# Mutating a nanobody against a LysR family regulator

The target is a LysR family transcriptional regulator from Bacteroidota, possibly a single domain: MTAKQDLTGPVLSVRGRFWINIEGVSRLGKGKIELLEKIRDAGTLLKAAAELNIPYRQAWSKVQSMNKLQDYPVVVLRHGGKDRGSARVTEFGNNLINAFRIIESNLEKFLEDQASILEFPREETPEDQGR

The binder starts as this nanobody: QVQLVESGGGLVQAGGSLRLSCTASGRTSDLDIYAWFRQAPGKEREFLATVSWDDGNAYYMDSVKGRFTISRDKGKNTVYLQMDSLKPEDTAVYYCTAFSLSNLLRDYWGQGTQVTVSS

The predicted pose of the binder on its target:
């Protein structure tokens, strides 16, 4: 089917980025959300950073920026004895992740709909040759 | 006031399947996002999956992707967690949660349902 499709131009798509802006505190974009998700899965900040292939200090800085709302921490870091540190995403942190992913899905659906109006010009027909 | 009630837990052999239900009651029209967590003995609560009430879009923790499926049925005001290929390490109390996008600081939790997977 697709091998016999007569295409006259490249396939167009629309992409976008957004972030949840916590005024006076931080911008929560896809990078920070991915870090939170890896912390949820890995249980430590060190392992999460390794899985994202970023320096530990960079991961730590992202956590600190998200936690500037001290009454509403997003991640709790706990130091255990003998290298048993842990990192946990709070319930507020989970709500932020889930909200971000839902908004992201809605944005993707919207952009796909908008992209459908983008087409390369079709072959000119006699009716299109007005002057 | 919102109440979430989990059901469908029980004892199952490794490799088996189980479907959990979470039925919401009370003032539920504002709830936008439902999720499942679990807590094994001696461990912290662990996020598993989330679903958007409006469109059914779902997101999963990597460790359960492909084995667990979250879904919802608007007609029954119920969210499900289908758990396949169960392992003894899936033994835990499973909790349903929900919140409104208009209030990210307030979420609702059920009392939990026990799932036990025997080897």
């Amino acid at each position: 089917m697709t091998a016999k499709q007569d295409l006259t131009g490249p396939v167009l798509s629309v992409r976008g980025r957004f972030w949840i802006n916590i005024e006076g505190v931080s911008r929560l974009g896809k990078g920070k959300i991915e870090l939170l998700e890896k912390i949820r899965d890995a249980g430590t900040l060190l392992k999460a950073a390794a899985e994202l292939n970023i320096p530990y200090r960079q991961a730590w800085s992202k956590v600190q920026s998200m936690n500037k709302l001290q009454d509403y921490p997003v991640v709790v870091l706990r130091h255990g004895g003998k290298d048993r540190g842990s990192a946990r995403v709070t319930e507020f942190g989970n709500n932020l992740i889930n909200a971000f992913r839902i908004i992201e899905s809605n944005l993707e659906k919207f952009l796909e709909d908008q992209a459908s109006i983008l087409e390369f010009p079709r072959e000119e027909t006699p009716e299109d040759q007005g002057r | 006031q919102v109440q979430l009630v989990e059901s469908g837990g029980g004892l199952v052999q490794a490799g088996g399947s189980l479907r959990l239900s979470c039925t919401a009651s009370g003032r539920t029209s504002d709830l936008d996002i439902y999720a499942w967590f679990r807590q094994a003995p001696g461990k912290e609560r662990e996020f598993l999956a989330t679903v958007s009430w409006d469109d059914g879009n779902a997101y999963y923790m990597d460790s359960v992707k492909g084995r667990f499926t979250i879904s919802r049925d608007k007609g029954k005001n119920t969210v499900y967690l289908q758990m396949d290929s169960l392992k003894p390490e899936d033994t835990a109390v499973y909790y349903c949660t929900a919140f409104s996008l208009s209030n990210l600081l307030r979420d609702y939790w059920g009392q939990g349902t026990q799932v036990t997977v025997s080897s």

The site is largely helical. Target Phe92, Leu96, Ala99 and Ile102 offer nonpolar surface among the polar Glu91, Asn95, Asn98, Arg101, Ser105 and Asn106, and a loop contributes Tyr72.

All structures and binding effects here are computed and would take experiments to confirm. Each step mutates the incumbent, the best design so far. Nanobody numbering is sequential.

## Step 1: p.Leu104Val

Binder Leu104, in CDR3, has no assignable contacts because the starting design cannot be placed reliably on the target. Shortening it to valine is predicted to diminish binding. The variant is also unplaced, so contacts offer no explanation.

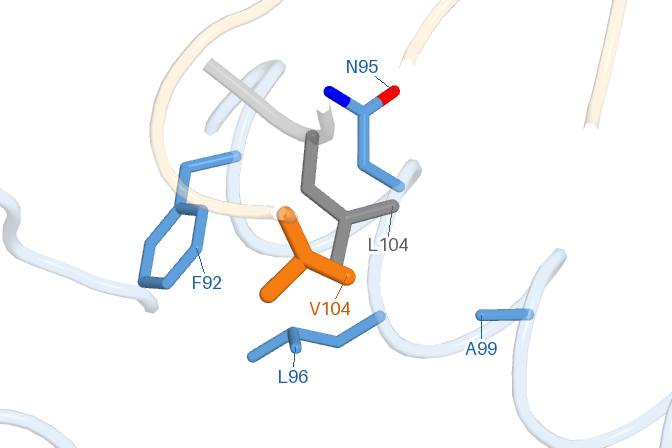
p.Leu104Val near target Phe92, Asn95 and Leu96, with the old side chain gray, the new one orange and target residues blue. In every panel, a dashed line is a polar contact in that particular model; the description keeps to bonds found in a majority of the models.

## Step 2: p.Leu104Phe

The same leucine, its partners still unknown, becomes a larger aromatic residue. This variant comes out behind in the prediction, again without a dependable pose. Hydrophobicity alone seems insufficient here.

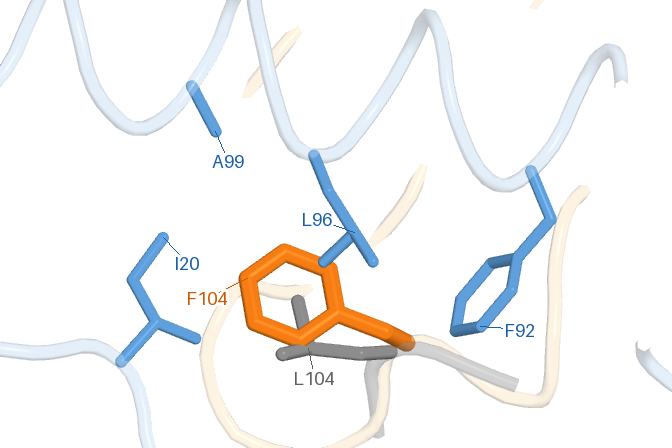
p.Leu104Phe near target Phe92 and Leu96, with the old binder laid onto the new pose.

## Step 3: p.Asp107Gly

Binder Asp107, another CDR3 residue without defined contacts, loses its side chain. The mutation is predicted to boost binding and enters the incumbent. A credible pose emerges, with the Gly107 backbone hydrogen-bonding to target Glu91. Removing a carboxylate probably relieves repulsion from that glutamate.

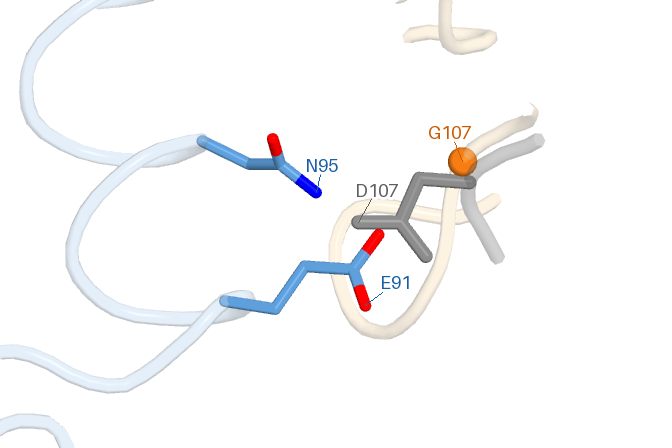
p.Asp107Gly with target Glu91 and Asn95.

## Step 4: p.Ile33Tyr and p.Tyr59Gln

In CDR1, binder Ile33 rests against target Ala99 and Ile102. In CDR2, Tyr59 lies against target Arg101 and hydrogen-bonds to it. The double mutant comes out far behind in the prediction and has no reliable pose. Tyrosine may crowd position 33, or glutamine may lack the ring's packing surface.

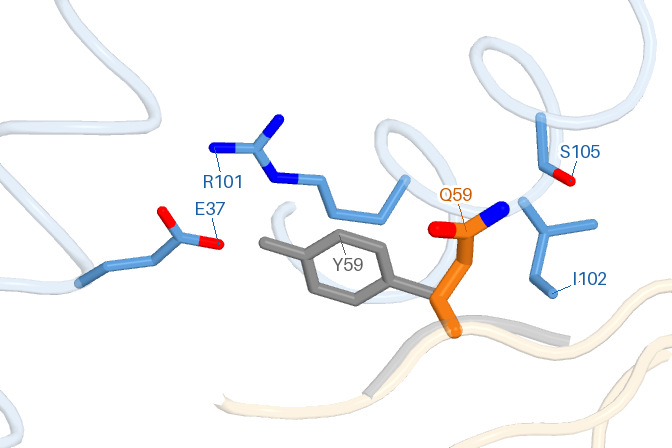
p.Tyr59Gln near target Arg101 and Ile102, with the variant laid onto the earlier pose.

## Step 5: p.Asn57Gln and p.Tyr59Glu

Binder Asn57, in CDR2, hydrogen-bonds to target Asn106, while Tyr59 engages Arg101. Replacing both is predicted to diminish binding sharply, and the docking becomes uncertain. Glutamate could in principle pair with arginine, but that may not repay disturbing two existing contacts.

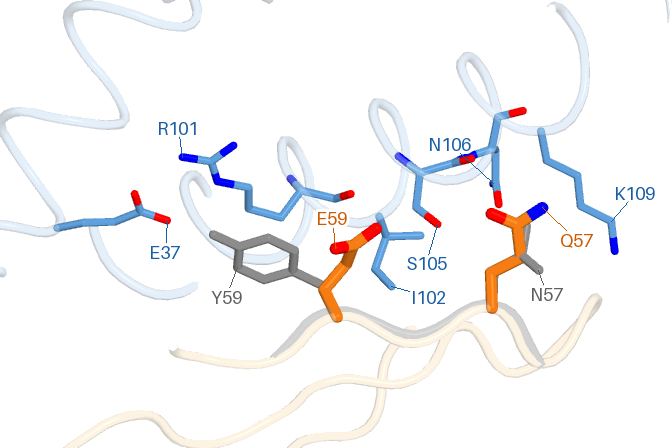
p.Asn57Gln and p.Tyr59Glu near target Arg101 and Asn106, with the variant laid onto the earlier pose.

## Step 6: p.Ile33Val and p.Leu105Pro

Binder Ile33 meets target Ala99 and Ile102, and Leu105 in CDR3 nestles against target Tyr72 and Phe92. The variant falls far behind in the prediction, with no trustworthy placement. Both mutations trim nonpolar surface, and proline may also distort the loop.

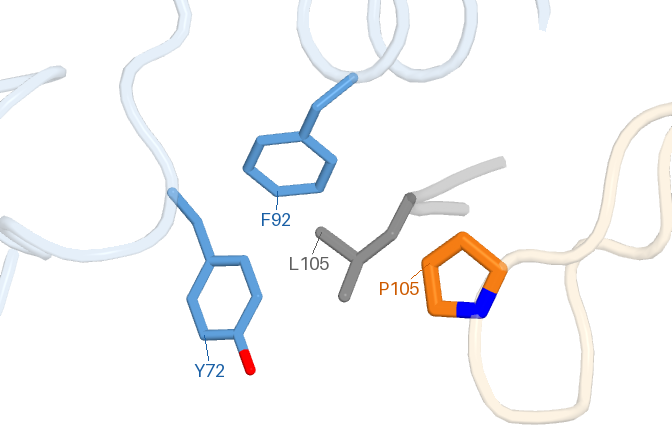
p.Leu105Pro near target Tyr72 and Phe92, with the variant laid onto the earlier pose.

## Step 7: p.Ser52Arg and p.Leu104Phe

Binder Ser52, in CDR2, touches target Ile102. Leu104 now packs against target Phe92 and Asn95, its backbone hydrogen-bonding to the latter. Together the mutations are predicted to diminish binding greatly. No clear pose remains, perhaps because either larger side chain overfills its space.

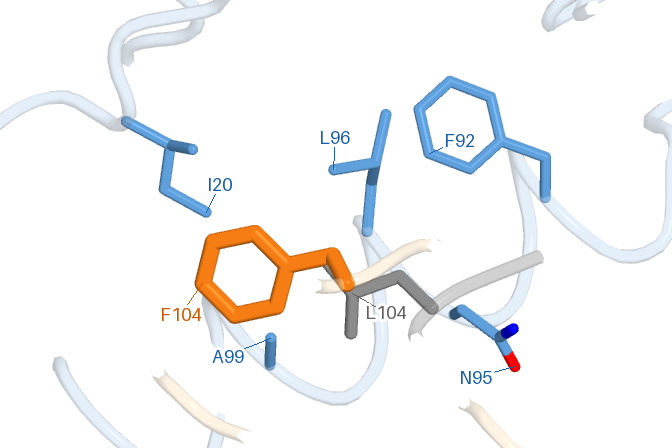
p.Leu104Phe with target Phe92, Asn95 and Leu96.

## Step 8: p.Asp30Ser and p.Asp55Asn

Binder Asp30, in CDR1, makes no lasting target contact, and Asp55, in CDR2, only grazes target Asn106. This pair comes out ahead in the prediction and joins the incumbent.

Ser30 remains unengaged, while Asn55 hydrogen-bonds to Asn106. Binder framework residue Phe37 loses contact with target Asn94. An amide can donate as well as accept hydrogen bonds, which may help, but so may shedding two negative charges. Neither mutation is tested alone.

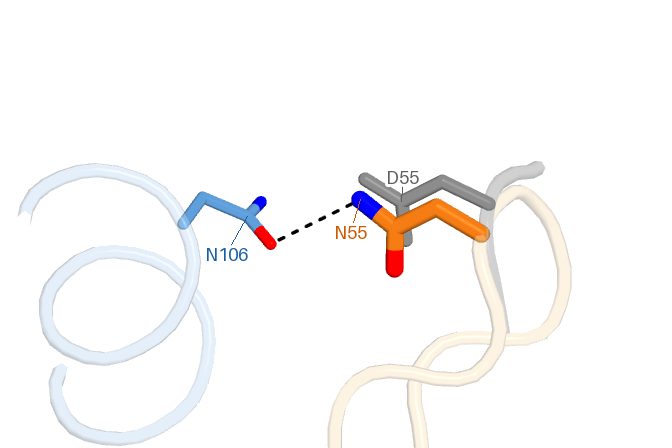
p.Asp55Asn with target Asn106.

## Step 9: p.Asn57Ser and p.Gly107Ser

Binder Asn57 hydrogen-bonds to target Asn106, as the Gly107 backbone does to Glu91. With serine at both positions, predicted binding is essentially unchanged, and the incumbent stays.

Both bonds survive. Ser107 adds packing against Glu91 and hydrogen bonds to Glu91 and Asn95, but binder Trp109 loses its bond to Glu91. The gains and loss may cancel.

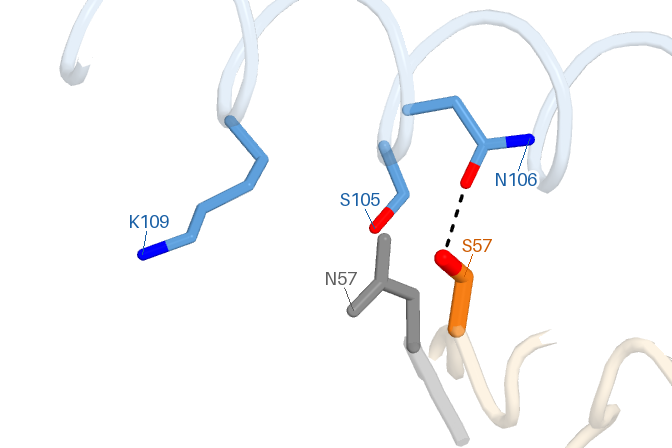
p.Asn57Ser with target Ser105, Asn106 and Lys109.

## Step 10: p.Ser52Pro and p.Leu104Ile

Binder Ser52 adjoins target Ile102, and Leu104 engages Phe92 and Asn95. The prediction puts the mutant far behind, unable to settle into a clear pose. Proline may strain CDR2, or isoleucine, which branches nearer the backbone, may fit less well than leucine.

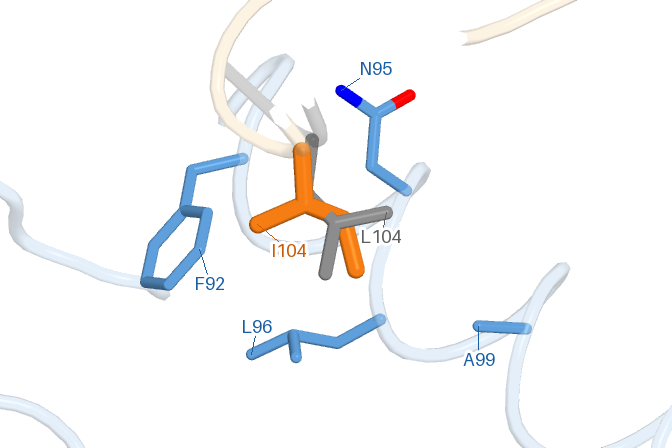
p.Leu104Ile with target Phe92, Asn95 and Leu96.

## Step 11: p.Asn55Gln and p.Tyr59Glu

Binder Asn55 bonds to target Asn106, and Tyr59 to Arg101. These mutations are predicted to diminish binding severely, leaving the pose unresolved. Glutamate at 59 is shared with step 5, making it a suspect, though the longer amide could also contribute.

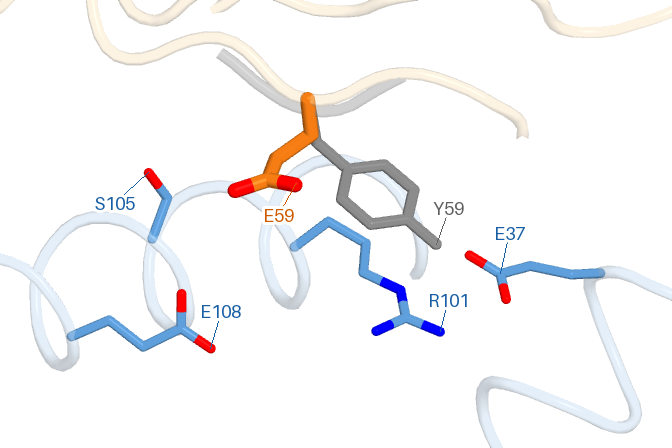
p.Tyr59Glu near target Glu37 and Arg101, with the variant laid onto the earlier pose.

## Step 12: p.Ile33Phe and p.Tyr59Met

Binder Ile33 now contacts target Asn98 as well as Ala99 and Ile102, while Tyr59 still holds Arg101. The combination comes out far behind in the prediction and cannot be placed reliably. Phenylalanine may be too bulky, and methionine lacks tyrosine's ring and hydroxyl.

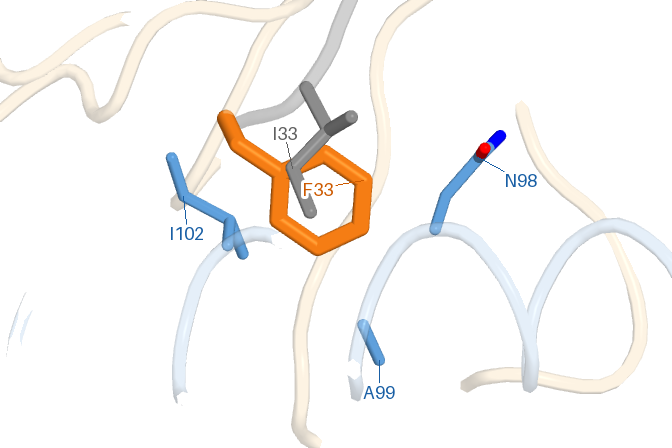
p.Ile33Phe with target Asn98, Ala99 and Ile102.

## Step 13: p.Ser102Arg and p.Arg106Lys

In CDR3, binder Ser102 has no persistent target contact, and Arg106 brushes target Glu91 and Asn95. The pair is predicted to boost binding and is carried forward. Arg102 stays free and Lys106 is just as peripheral, so contacts do not explain the gain.

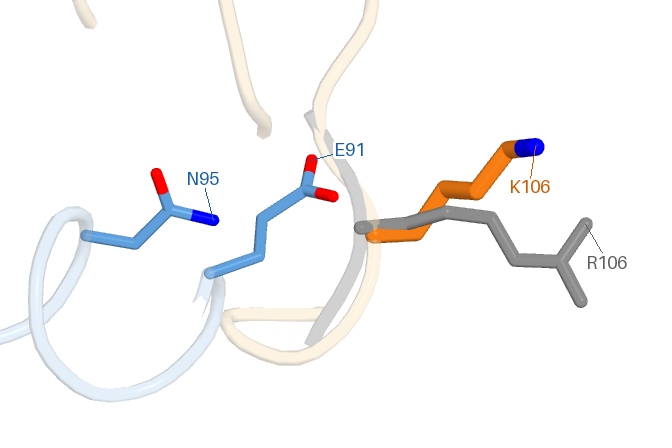
p.Arg106Lys with target Glu91 and Asn95.

## Step 14: p.Asn57Tyr

Binder Asn57, hydrogen-bonded to target Asn106, gives way to tyrosine. The variant comes out behind in the prediction.

Tyr57 leans on target Ser105 instead, and binder Leu101 gains packing against Ala99. However, binder Thr50 loses target Ile102, and Tyr59 loses its hydrogen bond to Arg101. The bulky ring probably shifts CDR2.

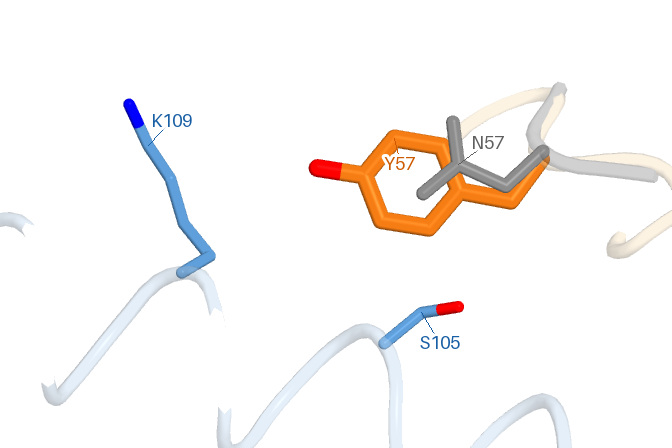
p.Asn57Tyr near target Ser105 and Lys109, with the old binder laid onto the new pose.

## Step 15: p.Tyr59Val and p.Leu101Pro

Binder Tyr59 packs and hydrogen-bonds with target Arg101, while Leu101 in CDR3 skims target Ala99. Mutating both is predicted to diminish binding.

Val59 keeps the packing without the bond, Pro101 makes no stable contact, and binder Ile33 loses target Asn98. The missing hydroxyl or a stiffer CDR3 could be responsible.

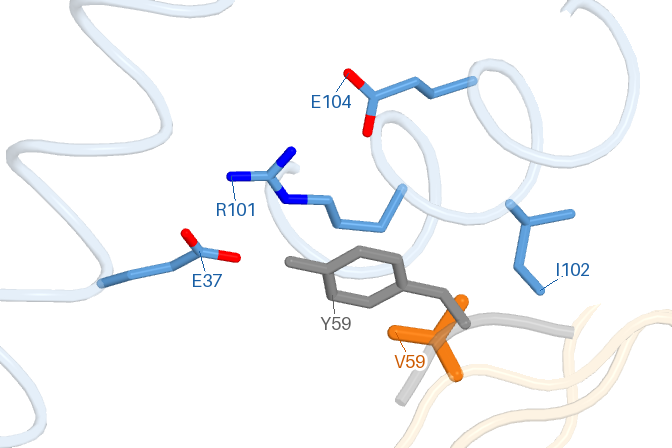
p.Tyr59Val with target Glu37, Arg101 and Ile102.

## What the target wants

The best design, from step 13, carries p.Asp30Ser, p.Asp55Asn, p.Ser102Arg, p.Arg106Lys and p.Asp107Gly: QVQLVESGGGLVQAGGSLRLSCTASGRTSSLDIYAWFRQAPGKEREFLATVSWDNGNAYYMDSVKGRFTISRDKGKNTVYLQMDSLKPEDTAVYYCTAFSLRNLLKGYWGQGTQVTVSS

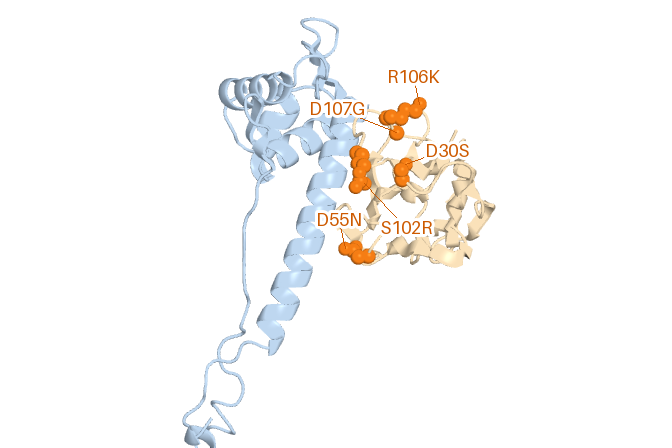
The final complex, with the target pale blue, the binder pale orange and side chains differing from the start as orange spheres.

It comes out far ahead of the start in the prediction, with moderate confidence in its interface.

The predictions favor aliphatic side chains on the nonpolar surface: binder Ile33 against target Ala99 and Ile102, Leu104 against Phe92 and Leu96, and Leu105 against Tyr72 and Phe92. Binder Phe37, Phe47, Thr50, Ser52 and Phe99 add packing.

Around that core, they favor binder Tyr59 beside target Arg101, compact neutral polar residues at 55 and 57 for Asn106, and glycine, or possibly serine, at 107 beside Glu91.

Single mutations argue against aspartate at 107, tyrosine at 57, and valine or phenylalanine at 104. Paired mutations, whose effects cannot be separated, caution against replacing Ile33 or Tyr59, putting arginine at 52, or introducing proline into the contacting loops.